Student: The target is a DUF1850 domain-containing protein from Pseudomonadota.

Target sequence: MLLVPMVLLAAPVSAFSDSGSQGSVPQADTSQERTNSDAPLKNADAGSENRVLEVRDRSDRLLVSLPMPQGEGWCLEWNHSVEGFAVLDCYRNEHGRMVLESSHQPDFAAGLGHVPGRGRQVSDGHGGYWIKDIHEPVPGDRYLLRVGAPRVNHRLVVEDKTISLSDLAAGQRVSIGLRPVPAV

Starting minibinder: MNYLDFRYVSWQVIEFLQKKGFSEELIEDFADKIQILFEDGEFIGIKSPEELREIMFEILSKMIEEKAKQ

Co-folded model of the target and the binder:
């Protein structure tokens, strides 16, 4: 299985760039009295960095939409084939970008272990480990997923809420990504 | 080979395919295939990101050959 056709390193997924600005007409604030000429850059930047986490099918139909303010995060969780071990990839909106922050994996799936300098590995003491402090940007702020069967149960975990993608779209191809908050 | 290497290499290969003008359908089929292989543990024995990249292009080549036979 080691045949080798290495051609070129390429950057990440942007082919599914936004389908364009579908938002309504941008609305001015109904009370236009905030006239501070030195408008706080921090507040404007923080607002412009808020996002919506969206899951869409191949027809661009919206399956999941969740607010994802700057600094907030989510995990994609699914069942490994070995006895219900829950694998997690946890992401965060860091300044408007999708960043992989941590991952929880079973010890037996690590194989070679983690390469030094790419996150911090911490045993969970129960047959698994975390890789923390990864800080790996997801190019294009989205990635593709083929949603697994009910036994795999790909699911989003956000705060105290869990949304099963396998219940919604088992076997389907979806994209998971951060999108700008629509204009009001 | 751990999960992080899979994600990083897969994102790089997919972007390469996009820049070279491969069809959206082929790229989606490829992404599906490598995800299934990864989740089934088929990449566990791979020793480096470079080896993984080579294997991913082999998978892609076979997919292209199969489509060309239709």
């Amino acid at each position: 299985m080691l045949l080798v056709p290495m051609v070129l390193l390429a950057a990440p997924v942007s082919a599914f760039s936004d389908s364009g600005s579908q938002g309504s007409v941008p609305q001015a604030d109904t009370s236009q009295e905030r006239t501070n000429s030195d408008a706080p850059l921090k507040n404007a930047d923080a607002g412009s960095e808020n996002r919506v986490l969206e899951v869409r099918d191949r027809s661009d139909r919206l399956l999941v939409s969740l607010p994802m303010p700057q600094g907030e995060g989510w995990c994609l969780e699914w069942n490994h084939s070995v006895e219900g071990f829950a694998v997690l990839d946890c992401y965060r909106n860091e300044h408007g970008r999708m960043v992989l922050e941590s991952s929880h994996q079973p010890d037996f799936a690590a194989g070679l272990g983690h390469v030094p300098g790419r996150g911090r590995q911490v045993s969970d003491g129960h047959g698994g480990y975390w890789i923390k402090d990864i800080h790996e940007p997801v190019p294009g702020d989205r990635y593709l997923l083929r949603v697994g069967a009910p036994r795999v149960n790909h699911r989003l975990v956000v705060e105290d809420k869990t949304i099963s993608l396998s219940d919604l779209a088992a076997g389907q191809r979806v994209s998971i990504g951060l999108r700008p908050v629509p204009a009001v | 080979m751990n999960y992080l290497d899979f994600r990083y290499v897969s994102w790089q290969v997919i972007e390469f395919l996009q820049k070279k003008g491969f069809s959206e359908e082929l790229i989606e089929d490829f992404a599906d295939k490598i995800q299934i292989l990864f989740e089934d543990g088929e990449f566990i024995g791979i020793k480096s990101p470079e080896e993984l990249r080579e294997i991913m292009f082999e998978i892609l080549s076979k997919m292209i050959e199969e489509k060309a036979k239709q």

Tutor: All structures and outcomes here come from computation, not from experimental measurement.

Student: What does P49E do in the binder's third helix?

Tutor: The starting design has no reliable pose, so Pro49's contacts are unknown. Predicted affinity rises, and this becomes the best design so far. Glu49 forms a salt bridge with target Arg118, and removing proline may also steady the helix.

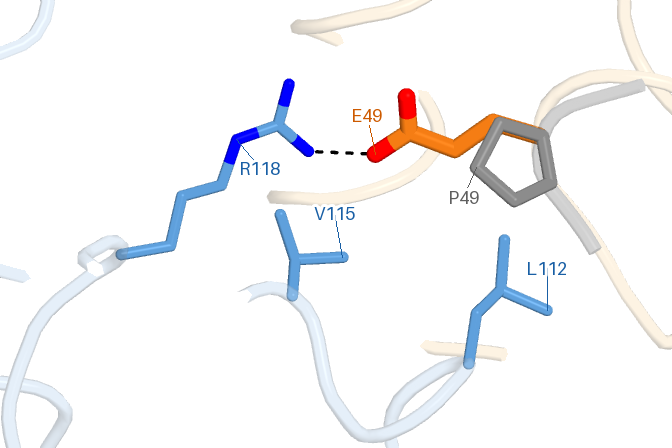
P49E near target Leu112, Val115 and Arg118, with the old side chain gray, the new one orange and target residues blue. Each close-up shows one of several predicted models, with close polar atoms joined by dashes; some don't hold up in repeat predictions, and the text doesn't count them.

Student: And M1R? Met1 packs against target Leu112 and makes a backbone hydrogen bond with Ala110.

Tutor: It underperforms in silico. Arg1 only grazes target Leu112 and Val115, and binder Asn2 loses its hydrogen bonds as the pose shifts. A charge probably suits this hydrophobic patch poorly.

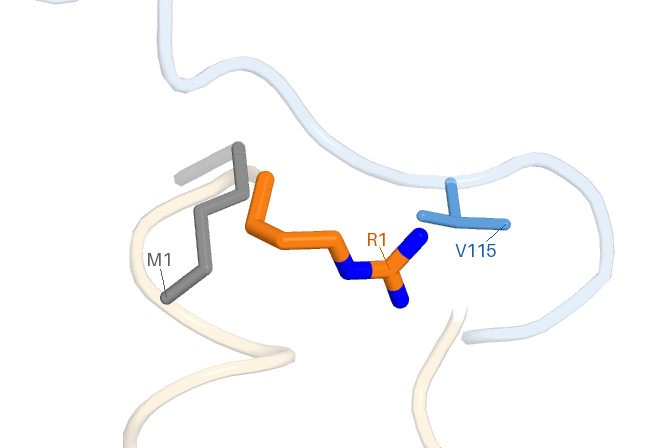
M1R beside target Val115, with the old binder overlaid on the new pose.

Student: Arg53, in helix 3, has no steady target contact. What about R53Y?

Tutor: That is computed to be unfavorable, leaving no dependable pose. The contacts don't explain why.

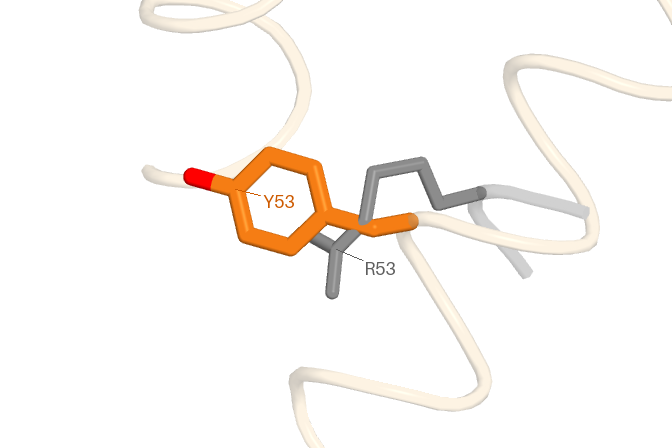
R53Y, with no target residue near enough to draw.

Student: Suppose we combine Y8L, D32G and K47I.

Tutor: Tyr8 rests on target Arg118 and Glu136, Asp32 pairs with Arg146 and Arg173, and Lys47 brushes Leu112. The variant is inferior by the score and cannot be placed confidently. Glycine removes the charge pairing and may loosen helix 2, but no substitution is isolated.

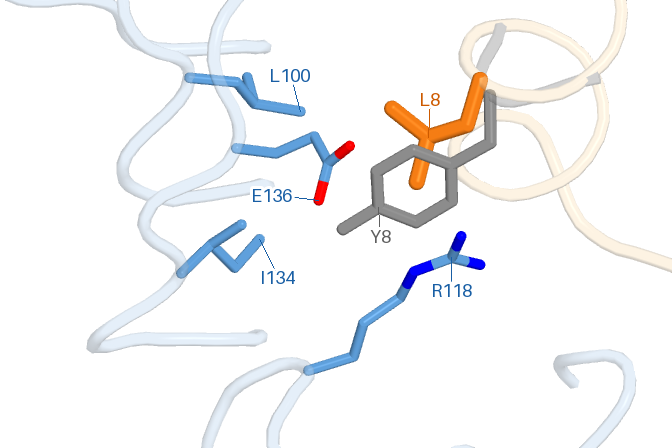
Y8L overlaid on the earlier pose, near target Leu100, Arg118, Ile134 and Glu136.

Student: How about Y3H, D29Q and E49D?

Tutor: Tyr3 packs on target Trp78 and hydrogen-bonds to Gln105, Asp29 pairs with Arg173, and Glu49 with Arg118. Predicted affinity falls. His3 gains a hydrogen bond to target Asp89 and Asp49 keeps its bridge, but Gln29 loses contact. That lost charge pair, or reduced helix 1 packing in the shifted pose, could be responsible.

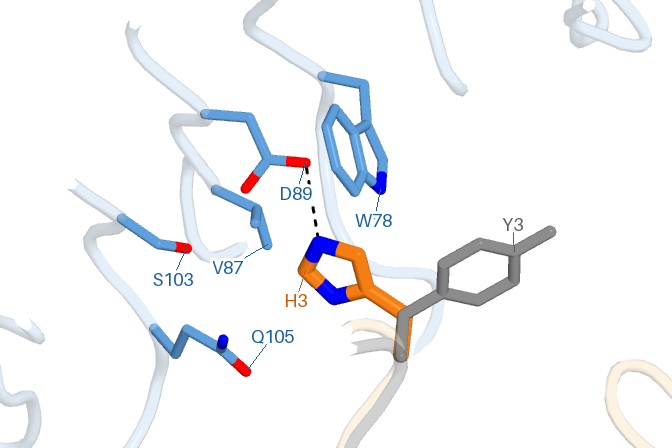
Y3H near target Trp78, Asp89 and Gln105, with the old binder overlaid.

Student: What happens with D5N, D32E and E49D?

Tutor: Asp5 hydrogen-bonds to the backbone of target Leu112, while Asp32 and Glu49 hold their arginine partners. This variant underperforms badly in silico, with no credible pose. The chemical changes are modest, and their effects can't be separated.

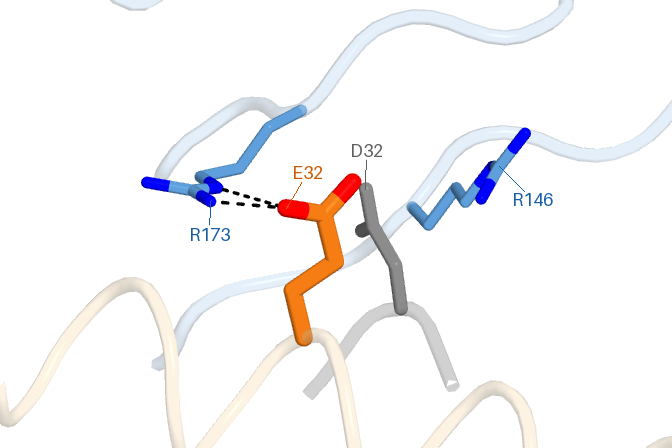
D32E beside target Arg146 and Arg173.

Student: Glu39, in helix 2, only skims target Ser81. How does E39I fare?

Tutor: Predicted affinity falls sharply, and the pose becomes uncertain. So light a contact doesn't account for that, though the acid may help complement an arginine-rich surface.

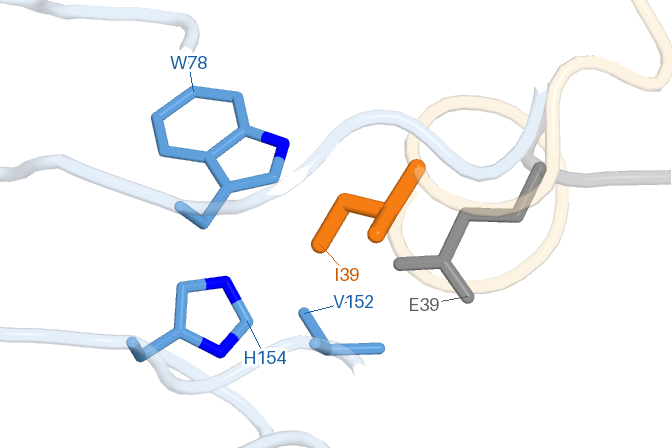
E39I near target Trp78, Val152 and His154.

Student: And N2A, in the binder's opening loop?

Tutor: Asn2 lies against target Gln105, Ala109 and Gly111, hydrogen-bonding to Tyr129 and, backbone to backbone, Ala110. The substitution is computed to be unfavorable. Ala2 makes only glancing contact, and binder Met1 and Asp5 lose hydrogen bonds too, suggesting that asparagine helps position this end.

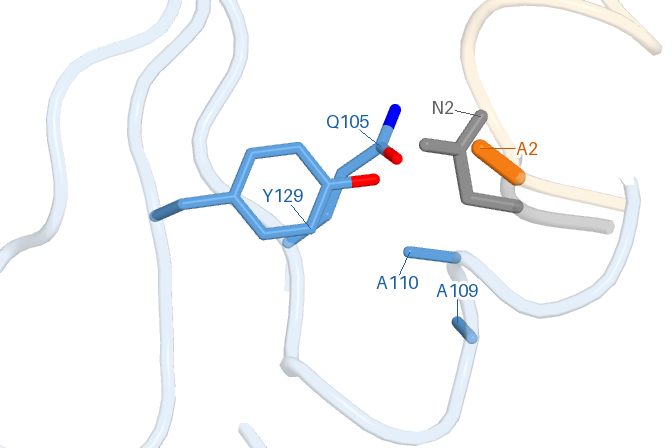
N2A near target Gln105, Ala109, Ala110 and Tyr129, with the old binder overlaid.

Student: Leu4 nestles against target Leu100, Ile131 and Ile134. What does L4I do?

Tutor: It is inferior by the score. Ile4 keeps those partners and adds target Ser103, but the pose moves and the binder's opening loop loses its backbone bonds to target Ala110. Branching near the backbone may fit less well here.

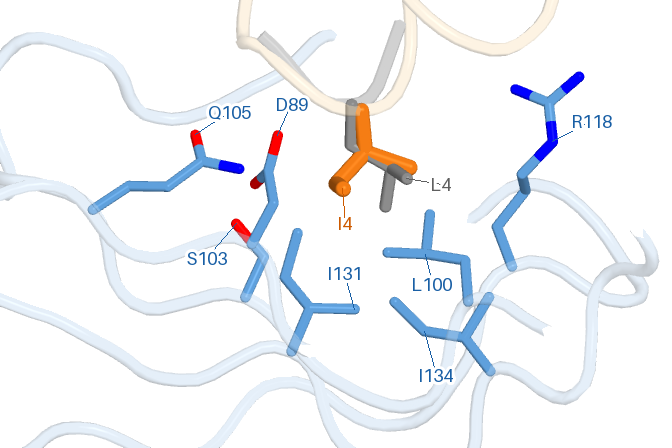
L4I among target Leu100, Ser103, Ile131 and Ile134, with the old binder overlaid.

Student: What about K19D, E28D and D32E together?

Tutor: Lys19 has no stable partner. In helix 2, Glu28 pairs with target Arg58 and Arg173, and Asp32 with Arg146 and Arg173. Predicted affinity rises greatly, so all three join Glu49 in the best design so far.

In a shifted pose, Asp28 pairs with target Arg142 and packs on Leu144, while Glu32 bridges Arg58 and Arg173. Asp19 stays unengaged. Binder Tyr3 gains a hydrogen bond to target Asp89, although the backbone bonds to Ala110 go. The acids may now match the arginines' spacing better, but no single substitution earns the credit.

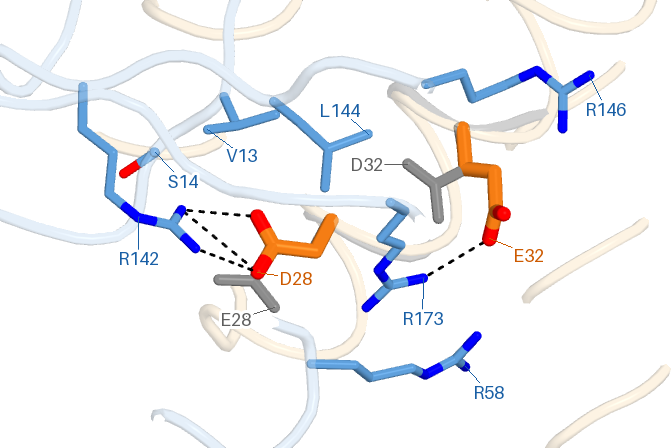
D32E and E28D near target Arg58, Arg142, Leu144, Arg146 and Arg173, with the old binder overlaid.

Student: How do R7K, L17M and R53Y compare with that?

Tutor: Arg7 pairs with target Asp89 and packs on Leu100; Leu17 and Arg53 have no regular contacts. The variant underperforms in silico. Lys7 retains the bridge and hydrogen-bonds to target Tyr91, but leaves Leu100. Lost packing could matter, as could R53Y, which was unfavorable alone.

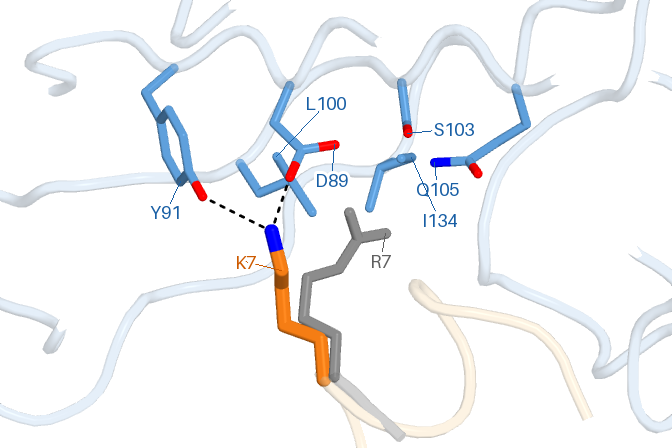
R7K near target Asp89, Tyr91 and Leu100.

Student: And Q12K, E24Q and A68K?

Tutor: Of these, only Glu24 steadily touches the target, at Arg142. Predicted affinity is essentially unchanged, so none is carried forward. Gln24 keeps that packing, Lys68 stays free, and Lys12 pairs with target Glu136. An added salt bridge need not bring a net gain.

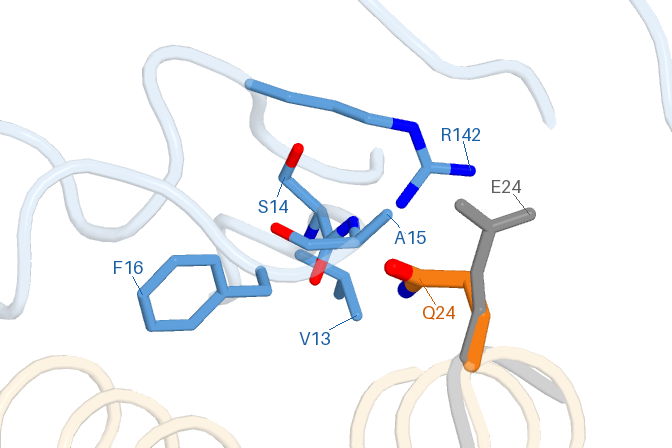
E24Q near target Val13, Phe16 and Arg142.

Student: Glu49 still pairs with target Arg118. What does E49D do alone?

Tutor: It is computed to be strongly unfavorable. Asp49 loses contact, the pose shifts, and binder Gln18 drops its hydrogen bond to target Gly140. Aspartate reached Arg118 in an earlier variant, so the shorter side chain probably makes this bridge less reliable rather than impossible.

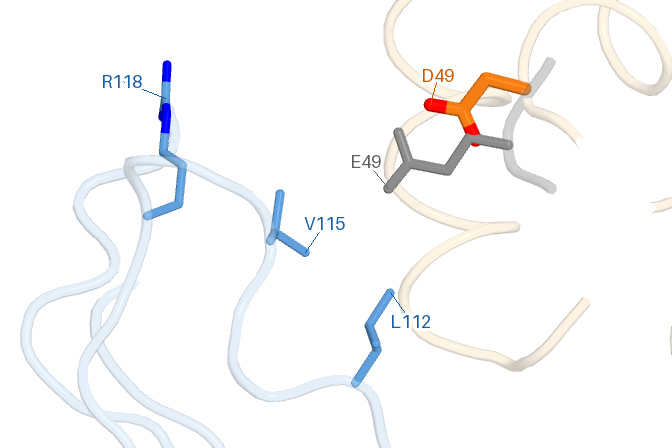
E49D near target Leu112, Val115 and Arg118.

Student: What about W11M, in helix 1?

Tutor: Trp11 packs against target Pro12, Leu100, Glu136, Val138 and Pro139. The variant is far inferior by the score. Met11 just grazes target Leu8 and Glu136, and helix 2 loses contacts as the binder moves. A slim, flexible chain likely cannot replace the broad ring in this largely hydrophobic site.

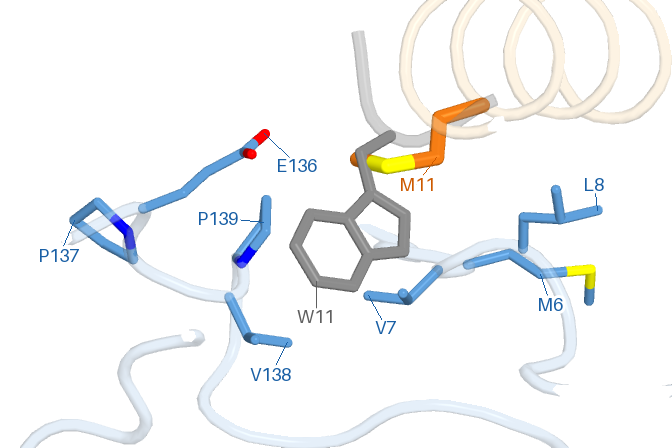
W11M near target Leu8, Glu136, Val138 and Pro139.

Student: Suppose we make M1L, Q35Y and E49Y.

Tutor: Met1 rests on target Leu112, Gln35 hydrogen-bonds to Arg146's backbone, and Glu49 pairs with Arg118. Predicted affinity falls. Leu1 and Tyr35 keep their packing partners, and Tyr49 settles on target Leu112 and Val115. That packing seemingly fails to repay the lost hydrogen bond and salt bridge.

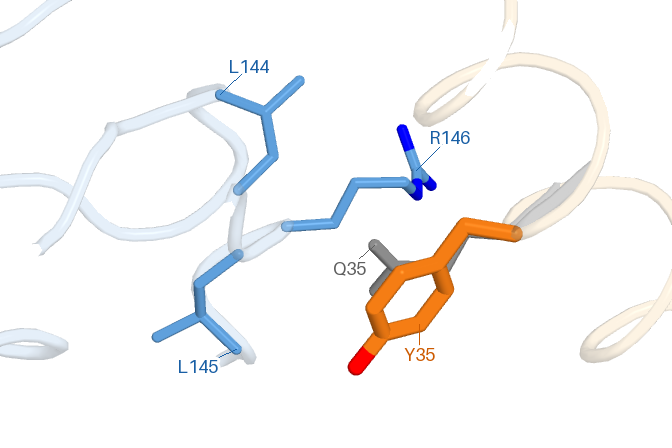
Q35Y beside target Leu144, Leu145 and Arg146, with the old binder overlaid.

Student: And F22Y, at a loop position without steady target contact?

Tutor: It is computed to be about neutral and is not kept. Tyr22 also stays unengaged, so its hydroxyl presumably has little to add.

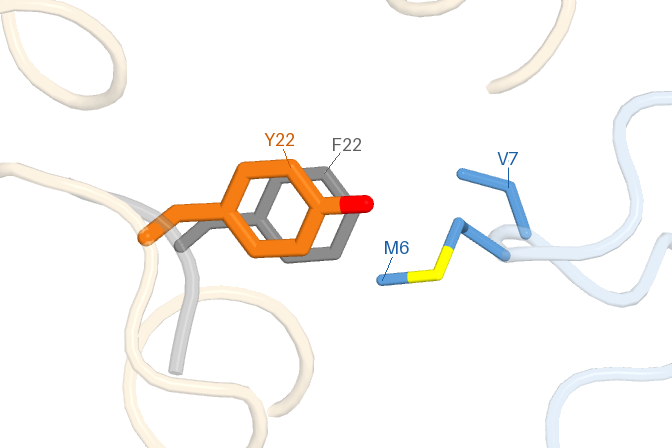
F22Y near target Met6 and Val7.

Student: What happens with I14T, E32M and F38M?

Tutor: Ile14 brushes target Val13 and Pro139, Glu32 bridges Arg58 and Arg173, and Phe38 packs on Met6. The variant underperforms severely in silico, with no trustworthy pose. Losing the acid is a plausible cause, though the other substitutions could disturb the binder's own packing.

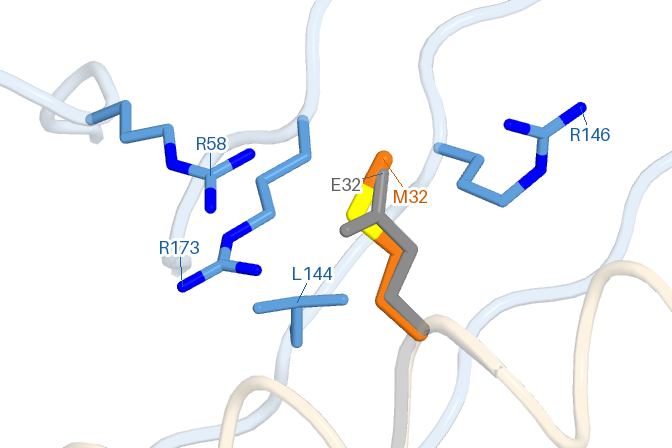
E32M overlaid on the earlier pose, near target Arg58, Leu144, Arg146 and Arg173.

Student: Which design is best overall?

Tutor: The one carrying K19D, E28D, D32E and P49E. It is far superior to the start by the score, with a confidently predicted interface.

Final sequence: MNYLDFRYVSWQVIEFLQDKGFSEELIDDFAEKIQILFEDGEFIGIKSEEELREIMFEILSKMIEEKAKQ

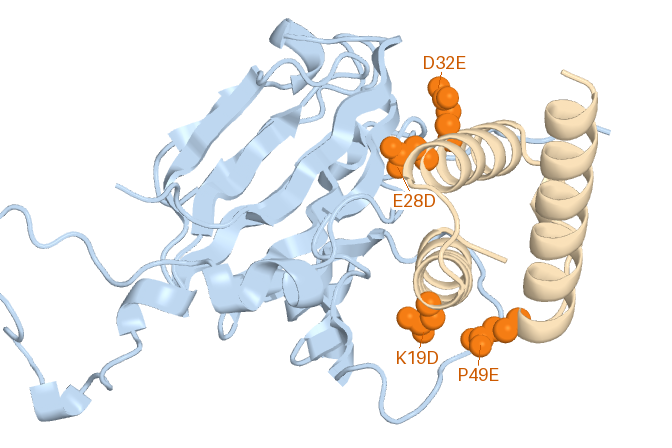
The final complex, with the target pale blue, the binder pale orange and the substituted side chains as orange spheres.

Student: So what does this target want from a binder?

Tutor: The predictions favor hydrophobic anchors on helix 1 and well-placed acids facing the target's arginines. Single substitutions give the clearest support: a large aromatic at binder position 11 against target Leu100, Val138 and Pro139, leucine at 4 against Ile131, and glutamate at 49 for Arg118. They also favor keeping Met1, Asn2 and Glu39, which in the final model pairs with target Arg146.

With less direct support, helix 2 suits Asp28, Asp29 and Glu32 facing target Arg142, Arg58 and Arg173, plus Gln35 bonding to Arg146's backbone. On helix 1, binder Tyr3 and Arg7 engage target Asp89, and Tyr8 meets Arg118.

The predictions argue against shrinking Trp11, shortening Glu49, putting arginine at position 1 or tyrosine at 53, and removing acids from the arginine-facing side of helix 2.